The binder covers a largely helical surface of a PIN domain protein from Verrucomicrobiota, where a patch of aliphatic side chains lies alongside arginines and acidic residues. The binder is a nanobody (VHH). Every structure and every effect on binding described here is computed, not measured.

Target sequence: MSAGLIIDTGPIVALLNRADTWHEWTVERLTQSSPPLITCEAVLSEAFFILSSVRCGTERLSDAIRSGAILCRFDLAAQTAPVCGLLTKYADVPMSLADACLVRMSELNPGLPILTLDSDFRVYRRNGRQVIPAVLP

Starting nanobody: QVQLVESGGGLVQPGGSLRLSCAASGFILGFDIMIWVRQAPGKGPEWIAYISPLGSGIRDDSTKGRFTISRDNAKNTLYLQMTSLKPEDTALYYCARADYPDYEYEYRGPGTQVTVSS

In silico complex, binder last:
Amino acid sequence: MSAGLIIDTGPIVALLNRADTWHEWTVERLTQSSPPLITCEAVLSEAFFILSSVRCGTERLSDAIRSGAILCRFDLAAQTAPVCGLLTKYADVPMSLADACLVRMSELNPGLPILTLDSDFRVYRRNGRQVIPAVLP
Amino acid sequence: QVQLVESGGGLVQPGGSLRLSCAASGFILGFDIMIWVRQAPGKGPEWIAYISPLGSGIRDDSTKGRFTISRDNAKNTLYLQMTSLKPEDTALYYCARADYPDYEYEYRGPGTQVTVSS
Repeated sequence: MSAGLIIDTGPIVALLNRADTWHEWTVERLTQSSPPLITCEAVLSEAFFILSSVRCGTERLSDAIRSGAILCRFDLAAQTAPVCGLLTKYADVPMSLADACLVRMSELNPGLPILTLDSDFRVYRRNGRQVIPAVLP
Repeated sequence: QVQLVESGGGLVQPGGSLRLSCAASGFILGFDIMIWVRQAPGKGPEWIAYISPLGSGIRDDSTKGRFTISRDNAKNTLYLQMTSLKPEDTALYYCARADYPDYEYEYRGPGTQVTVSS
């Protein structure tokens, strides 16, 4: 059983875009972590879109996925009910599909923290009322 | 800030072996393209090997079968294993981080001198 980290869009973009304000912070946090880095397709879709304006950004993300450095480990089809429930609960924040998927991943992987730049993870709860273990700046 | 520190060079007899190291900080080596470049006195830089997240290769035909590039992601360190060394391998060796599409790179460290004496 490998240790790991659930990774959000912000840190993926910061890791792969050297000009990002949070690049150095993200690198430092990841050097303190054990692989693997796991995420979901909704996050990857957001990251690809943002990185499309970064020199070699989509190539670098594609390489990370193909090499296994970033793993997509979420089955939305199997998790539709709890994900949609989260979207309803947090509609006023608002919660993105990616955020809802990440909260669900935290529920399915209770020992893994979420690495994120989004302070909304201090507001979201898993399993109804539990604080989500998260690494933020 | 990005730092690269090369080491492991020295004086070696023809036919000998050396392992060069490149300690990286300020970035995660396994997410980037890394290269070894060598520069002999009076000659231009020669890009000899690369490693990326997906694979690696030796660019120069004269070093194929003799040099191997590798990395240790846990130590954030890049290596060049050199065997069957020849006098023409004498050069200052640098590691560098390279970007697509032009494979632009900058030296960040002092390099490590390899001298193969007859």

Numbering runs sequentially along each chain and follows no antibody scheme. In the starting model, the binder's CDR1 places Ile28 and Phe31 on the aliphatic patch and pairs Asp32 with target arginines. Pro53 and Leu54 of CDR2 lie along a target helix, while CDR3 approaches the target's loop residues Arg18 and Arg55. Each variant is built on and compared with the reference, the best design so far, which is initially the starting nanobody.

## Variant 1: F31E

Per the prediction, F31E appears to compromise binding. In the reference, Phe31 of CDR1 rests among the target's Leu15, Leu16, Ala64, Ala69 and Ile70. With glutamate there, the binder cannot be placed reliably. The likely reason is that these nonpolar neighbours offer a carboxylate nothing in exchange for the water it must shed.

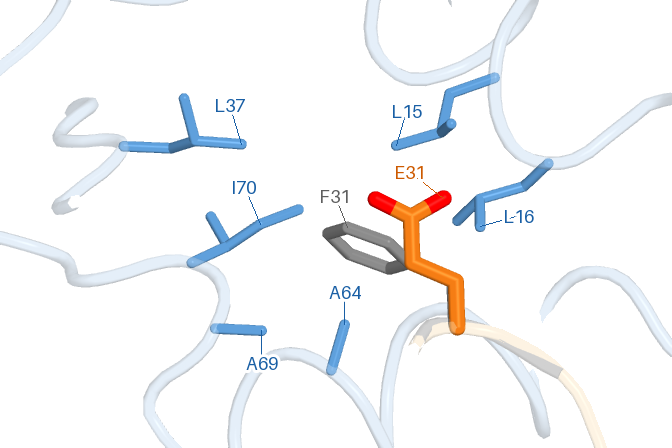
F31E laid onto the reference pose, with the old side chain gray, the new one orange and target residues, including Leu15, Leu16 and Ile70, blue. Throughout, dashed lines are the polar contacts of just the one model drawn; the text counts only contacts that most of the models share.

## Variant 2: I28P+P53T

With I28P+P53T, binding is expected to decrease relative to the reference. Ile28 of CDR1 normally touches the target's Val27 and Leu30, and Pro53 of CDR2 meets target Asp63, but the variant's binding mode is uncertain. Adding a proline to one loop and removing one from another could reshape both, so neither edit can be singled out.

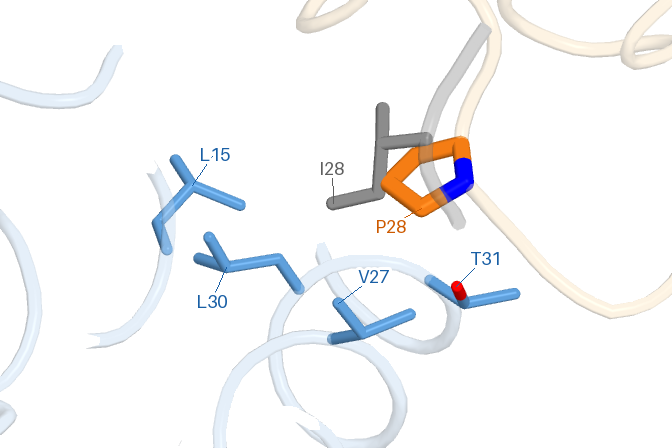
I28P beside the target's Leu15, Val27, Leu30 and Thr31.

## Variant 3: D32N+L54K

The binder is modified through D32N+L54K, and its predicted affinity falls. In the reference, binder Asp32 forms salt bridges with the target's Arg18 and Arg60, while binder Leu54 lies against target Asp63, Arg66 and Ser67. No dependable complex emerges for the variant. Both edits make the binder more positive near target arginines, which may be the cost.

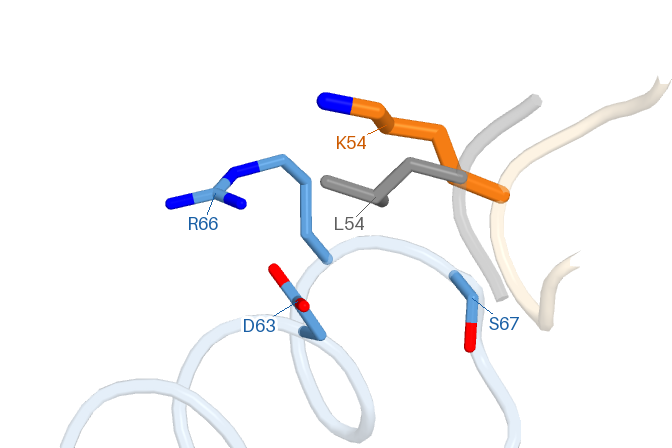
L54K beside the target's Asp63, Arg66 and Ser67.

## Variant 4: L54Q+E104D

The L54Q+E104D change seems to hurt predicted binding. A polar amide replaces the CDR2 leucine that meets the target's Asp63, Arg66 and Ser67, whereas Glu104 of CDR3 has no consistent target contact and keeps its charge as aspartate. That makes L54Q the likelier cause, although the edits are not separated and the variant's placement is unresolved.

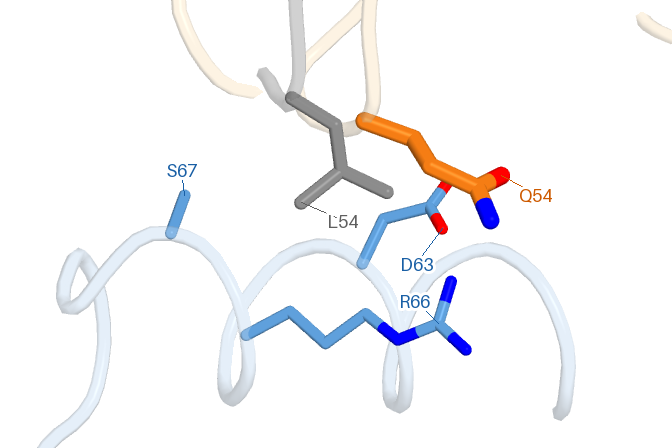
L54Q with the target's Asp63, Arg66 and Ser67.

## Variant 5: L54K

In the model, L54K alone appears to weaken binding. The leucine's contacts with target Asp63, Arg66 and Ser67 give way to an ill-defined interface, so this edit is unfavorable even without D32N. Lysine could in principle pair with Asp63, but its length, flexibility and proximity to Arg66 may outweigh that.

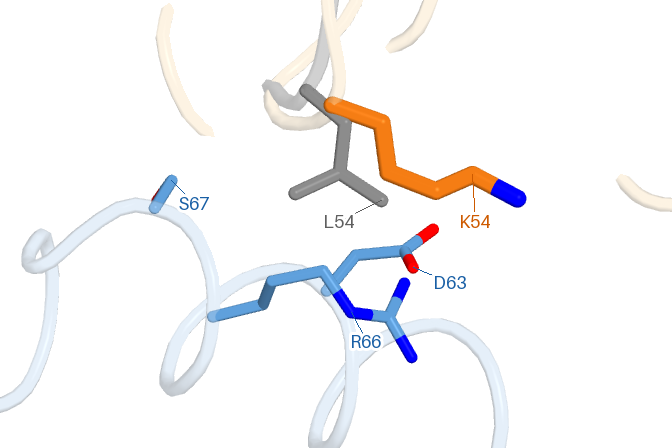
The single edit L54K near the target's Asp63, Arg66 and Ser67.

## Variant 6: G26V

Once G26V is introduced, binding is expected to drop below that of the reference. Gly26 of CDR1 only grazes the target's Val27, and the variant has no trustworthy fit. So faint a contact does not explain the loss. Possibly the loop needs a backbone shape that glycine allows and valine resists.

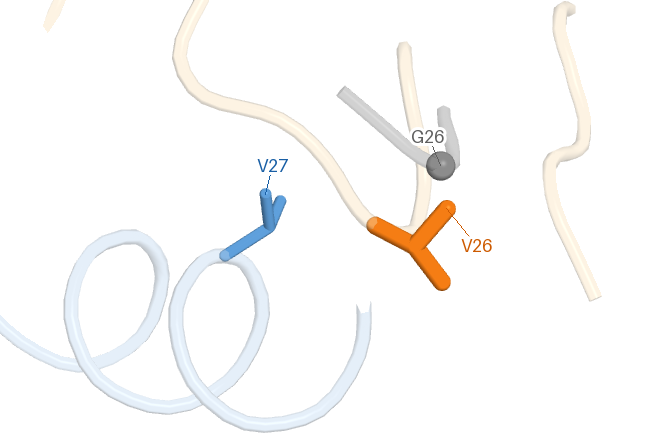
G26V next to the target's Val27.

## Variant 7: D102K

The binder receives D102K, and its computed affinity declines. Asp102 of CDR3 makes only glancing contact with the target's Arg55, and the lysine variant cannot be positioned with confidence. Reversing the charge near an arginine may introduce repulsion, although the aspartate has no salt bridge to lose.

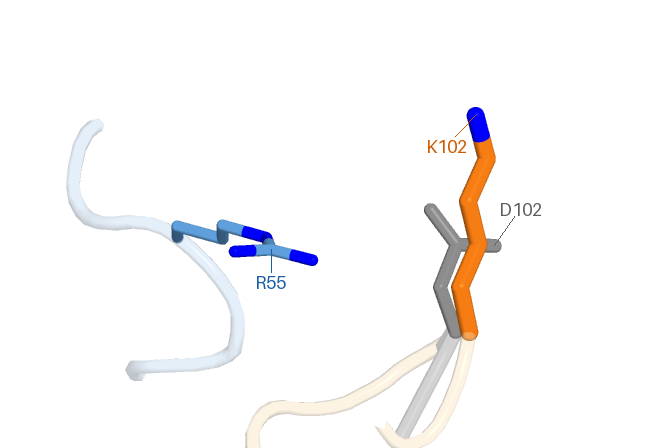
D102K laid onto the reference pose, near the target's Arg55.

## Variant 8: L54V

The L54V change seems to help predicted binding greatly. Leu54 of CDR2 touches the target's Asp63, Arg66 and Ser67, and valine keeps the first two contacts while giving up the serine. No added contact accounts for the gain. A shorter, nonpolar side chain may simply sit more comfortably against this helix. L54V is carried forward in the new reference.

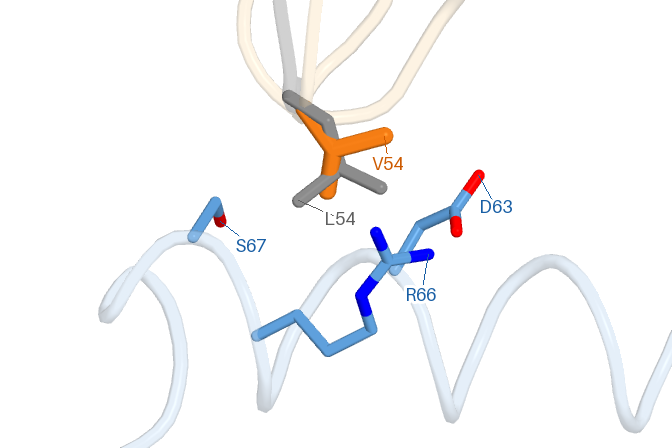
L54V beside the target's Asp63, Arg66 and Ser67.

## Variant 9: F31R

Per the prediction, F31R appears to compromise binding severely. The binder loses the ring that nestles among target Leu15, Leu16, Ala64, Ala69 and Ile70, and its orientation becomes uncertain. Together with F31E, this suggests that the patch accepts a charge of neither sign.

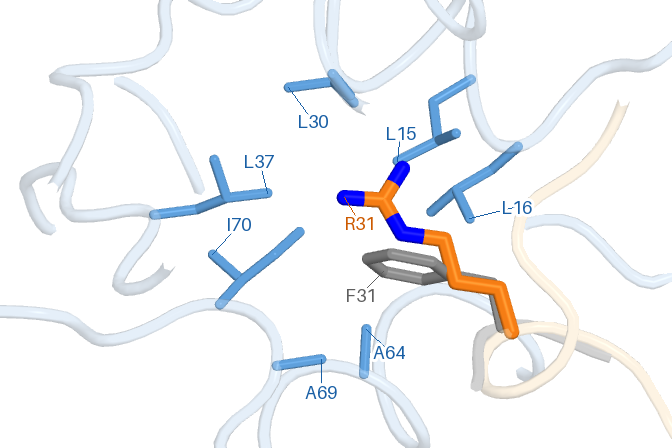
F31R laid onto the reference pose, among target residues including Leu15, Leu16, Leu30 and Ile70.

## Variant 10: P53L+D102W

With P53L+D102W, binding is expected to decrease sharply. In the reference, binder Pro53 rests on target Asp63, while binder Asp102 has no steady partner. The variant yields no reliable complex. Losing the compact, rigid proline may disturb CDR2, but a bulky tryptophan in CDR3 could also contribute.

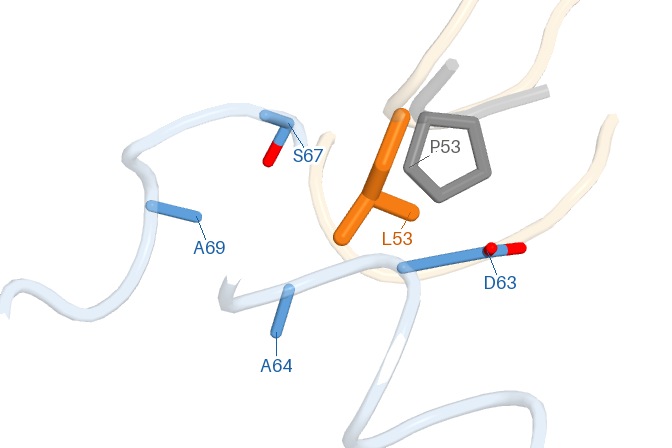
P53L near the target's Asp63, Ala64, Ser67 and Ala69.

## Variant 11: I28V+V54Y

The binder is modified through I28V+V54Y, and its predicted affinity falls steeply. In the reference, its Ile28 touches the target's Leu30 and Thr31, and its Val54 touches target Asp63 and Arg66. The variant's contacts are uncertain. Tyrosine adds bulk where a smaller residue is favored, and valine shortens CDR1's hydrophobic reach, so either edit could be responsible.

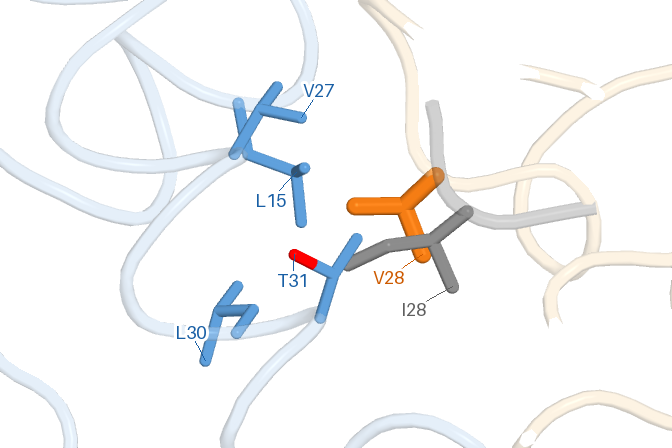
I28V with the target's Leu15, Val27, Leu30 and Thr31.

## Variant 12: F31V

The F31V change seems to hurt modelled binding badly. Valine keeps this CDR1 position nonpolar, yet the binder no longer settles into a clear pose. Hydrophobicity alone is apparently insufficient: spanning the target's Leu15, Leu16, Ala64, Ala69 and Ile70 probably takes the size and flat shape of the phenyl ring.

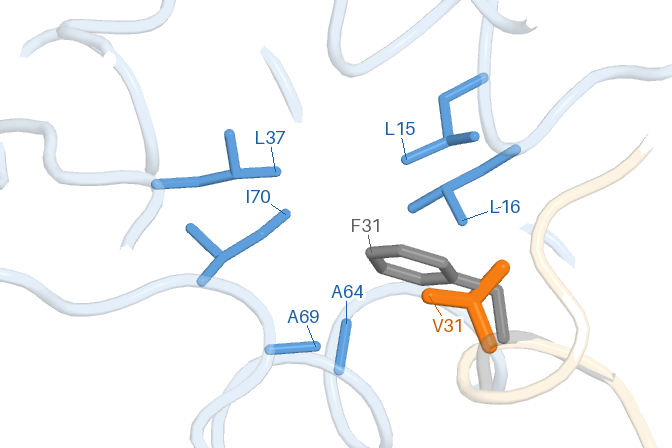
F31V among the target's Leu15, Leu16, Leu37, Ala64, Ala69 and Ile70.

## Variant 13: D32E

In the model, D32E appears to boost binding. Glu32 of CDR1 forms salt bridges with the target's Arg18 and Arg60, just as aspartate does. Since charge and partners are unchanged, the extra methylene presumably lets the carboxylate reach both arginines with better geometry. The reference now carries D32E+L54V.

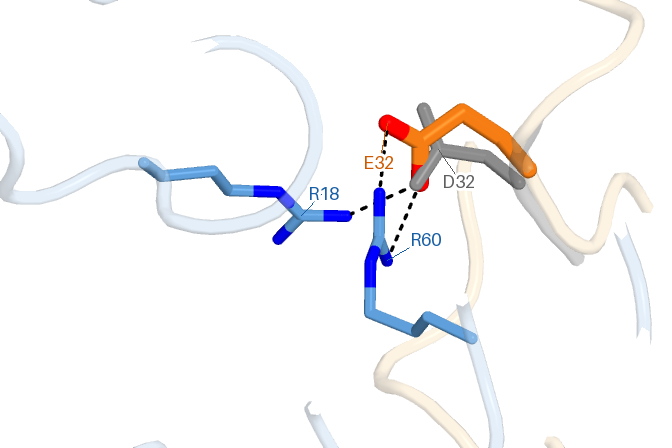
D32E with the target's Arg18 and Arg60.

## Variant 14: P53R

Once P53R is introduced, binding is expected to fall far below that of the reference. Where proline simply touches target Asp63, arginine adds a salt bridge to it, but also presses against the like-charged target Arg60. Elsewhere, binder Ile28 loses target Thr31, binder Arg97 loses its packing against target Arg18, and binder Tyr100 loses a hydrogen bond to target Asp63. Repulsion and crowding seem to outweigh the new ion pair.

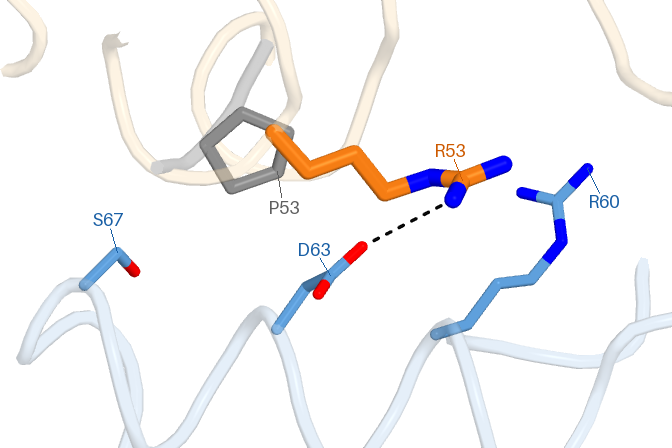
P53R beside the target's Arg60, Asp63 and Ser67.

## Variant 15: R97D

The binder receives R97D, and its computed affinity drops sharply. Arg97 of CDR3 lies against the target's Arg18 despite their shared charge. Aspartate keeps that contact and turns it into a salt bridge, and binder Phe31 additionally reaches target Leu37. These changes look favorable and do not explain the result.

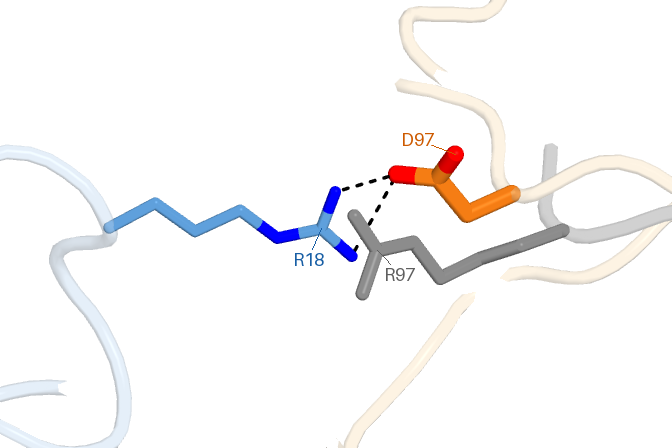
R97D next to the target's Arg18.

## Variant 16: I28L+P101G

The I28L+P101G change seems to help predicted binding substantially. Leu28 of CDR1 keeps isoleucine's contacts with the target's Leu30 and Thr31. In CDR3, Pro101 rests on target Cys56, whereas glycine only brushes that residue and its neighbour Arg55. Binder Phe31 gains a backbone hydrogen bond to target Arg60, while binder Tyr100 loses one to target Arg55. A more flexible CDR3, a differently branched side chain in CDR1, or both may let the binder seat better. Neither edit is tested alone, and both join the reference.

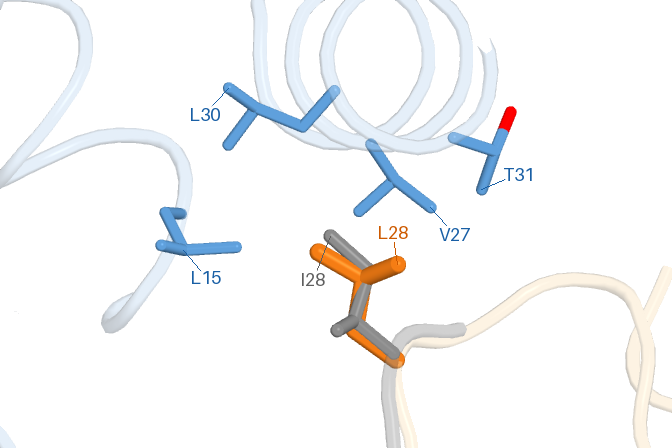
I28L beside the target's Leu15, Val27, Leu30 and Thr31.

## Variant 17: E32W

Per the prediction, E32W appears to weaken binding greatly. The binder gives up the carboxylate that bridges the target's Arg18 and Arg60, and no convincing arrangement takes its place. Tryptophan can stack against arginine, but here a large neutral ring seems a poor substitute for charge pairing.

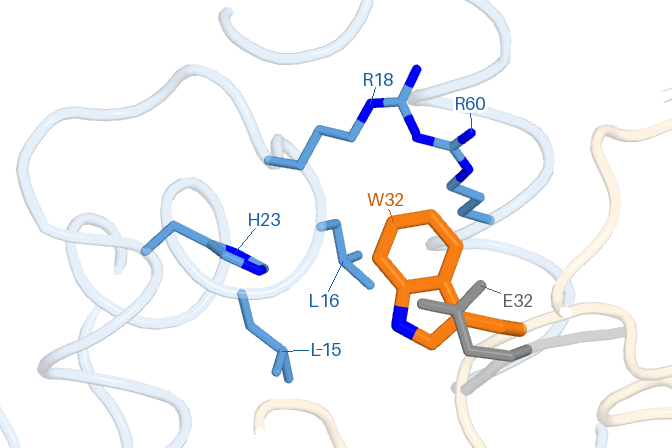
E32W among the target's Leu15, Leu16, Arg18, His23 and Arg60.

## Variant 18: P53Y

With P53Y, binding is expected to decrease markedly relative to the reference. Tyrosine extends proline's contact with target Asp63 to the nearby Ala64 and Ser67, and binder Glu106 gains a salt bridge to target Arg18. The added contacts do not account for the loss. As with the other replacements here, CDR2 may miss proline's compactness and backbone constraint.

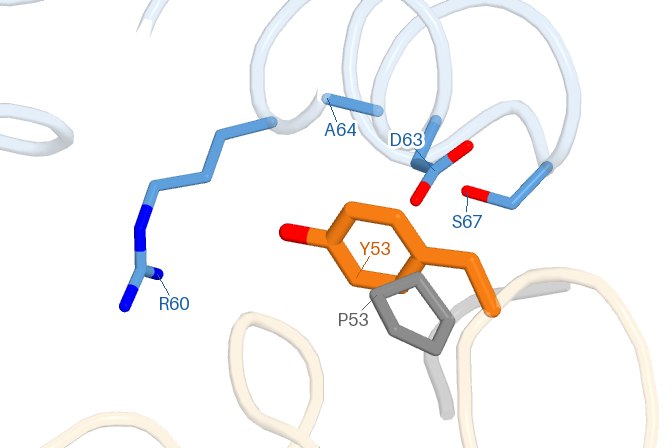
P53Y near the target's Arg60, Asp63, Ala64 and Ser67.

## The final design

The best design overall is variant 16, which carries I28L+D32E+L54V+P101G. It is predicted to bind far better than the starting nanobody, and its interface is modelled with confidence.

Final sequence: QVQLVESGGGLVQPGGSLRLSCAASGFLLGFEIMIWVRQAPGKGPEWIAYISPVGSGIRDDSTKGRFTISRDNAKNTLYLQMTSLKPEDTALYYCARADYGDYEYEYRGPGTQVTVSS

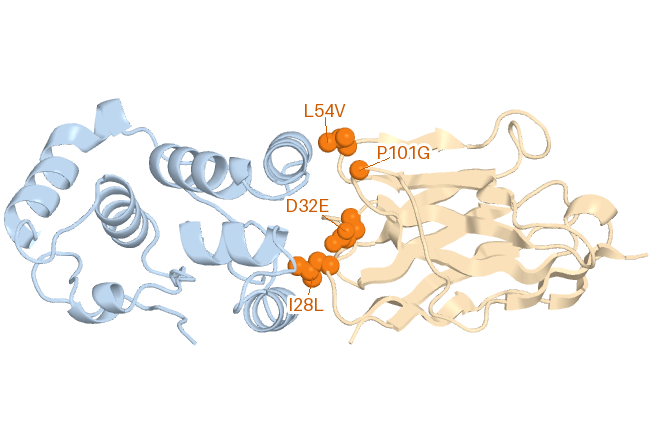
The whole final complex, with the target pale blue, the binder pale orange and the side chains that differ from the start as orange spheres.

## What this target wants from a binder

The predictions favor a CDR1 that serves both the nonpolar and the charged parts of the site. That means a large hydrophobic ring, Phe31, against the target's Leu15, Ala64, Ala69 and Ile70, and an aliphatic residue such as Leu28 against target Leu30 and Thr31. Binder position 32 does best with an acid, preferably glutamate, bridging target Arg18 and Arg60.

In CDR2 they favor compact side chains, with Pro53 on target Asp63 and Val54 on target Asp63 and Arg66. In CDR3 they prefer Arg97 to aspartate, despite the neighbouring target Arg18, and support Gly101 only in combination with Leu28. Binder Asp99 pairs with target Arg55 in the final model, and binder Tyr100 lies across target Cys56, Glu59, Arg60 and Asp63, hydrogen bonding to the last, although neither binder position is varied.

The predictions argue against a charged or small residue at binder position 31, loss of the acid at 32, replacement of proline at 53, and long or bulky side chains at 54. Valine at 26 and lysine at 102 are also disfavored, even though those binder positions scarcely meet the target. An extra contact or salt bridge is no guarantee of better predicted binding on this surface, where the favored edits all preserve charge and adjust length, shape or flexibility.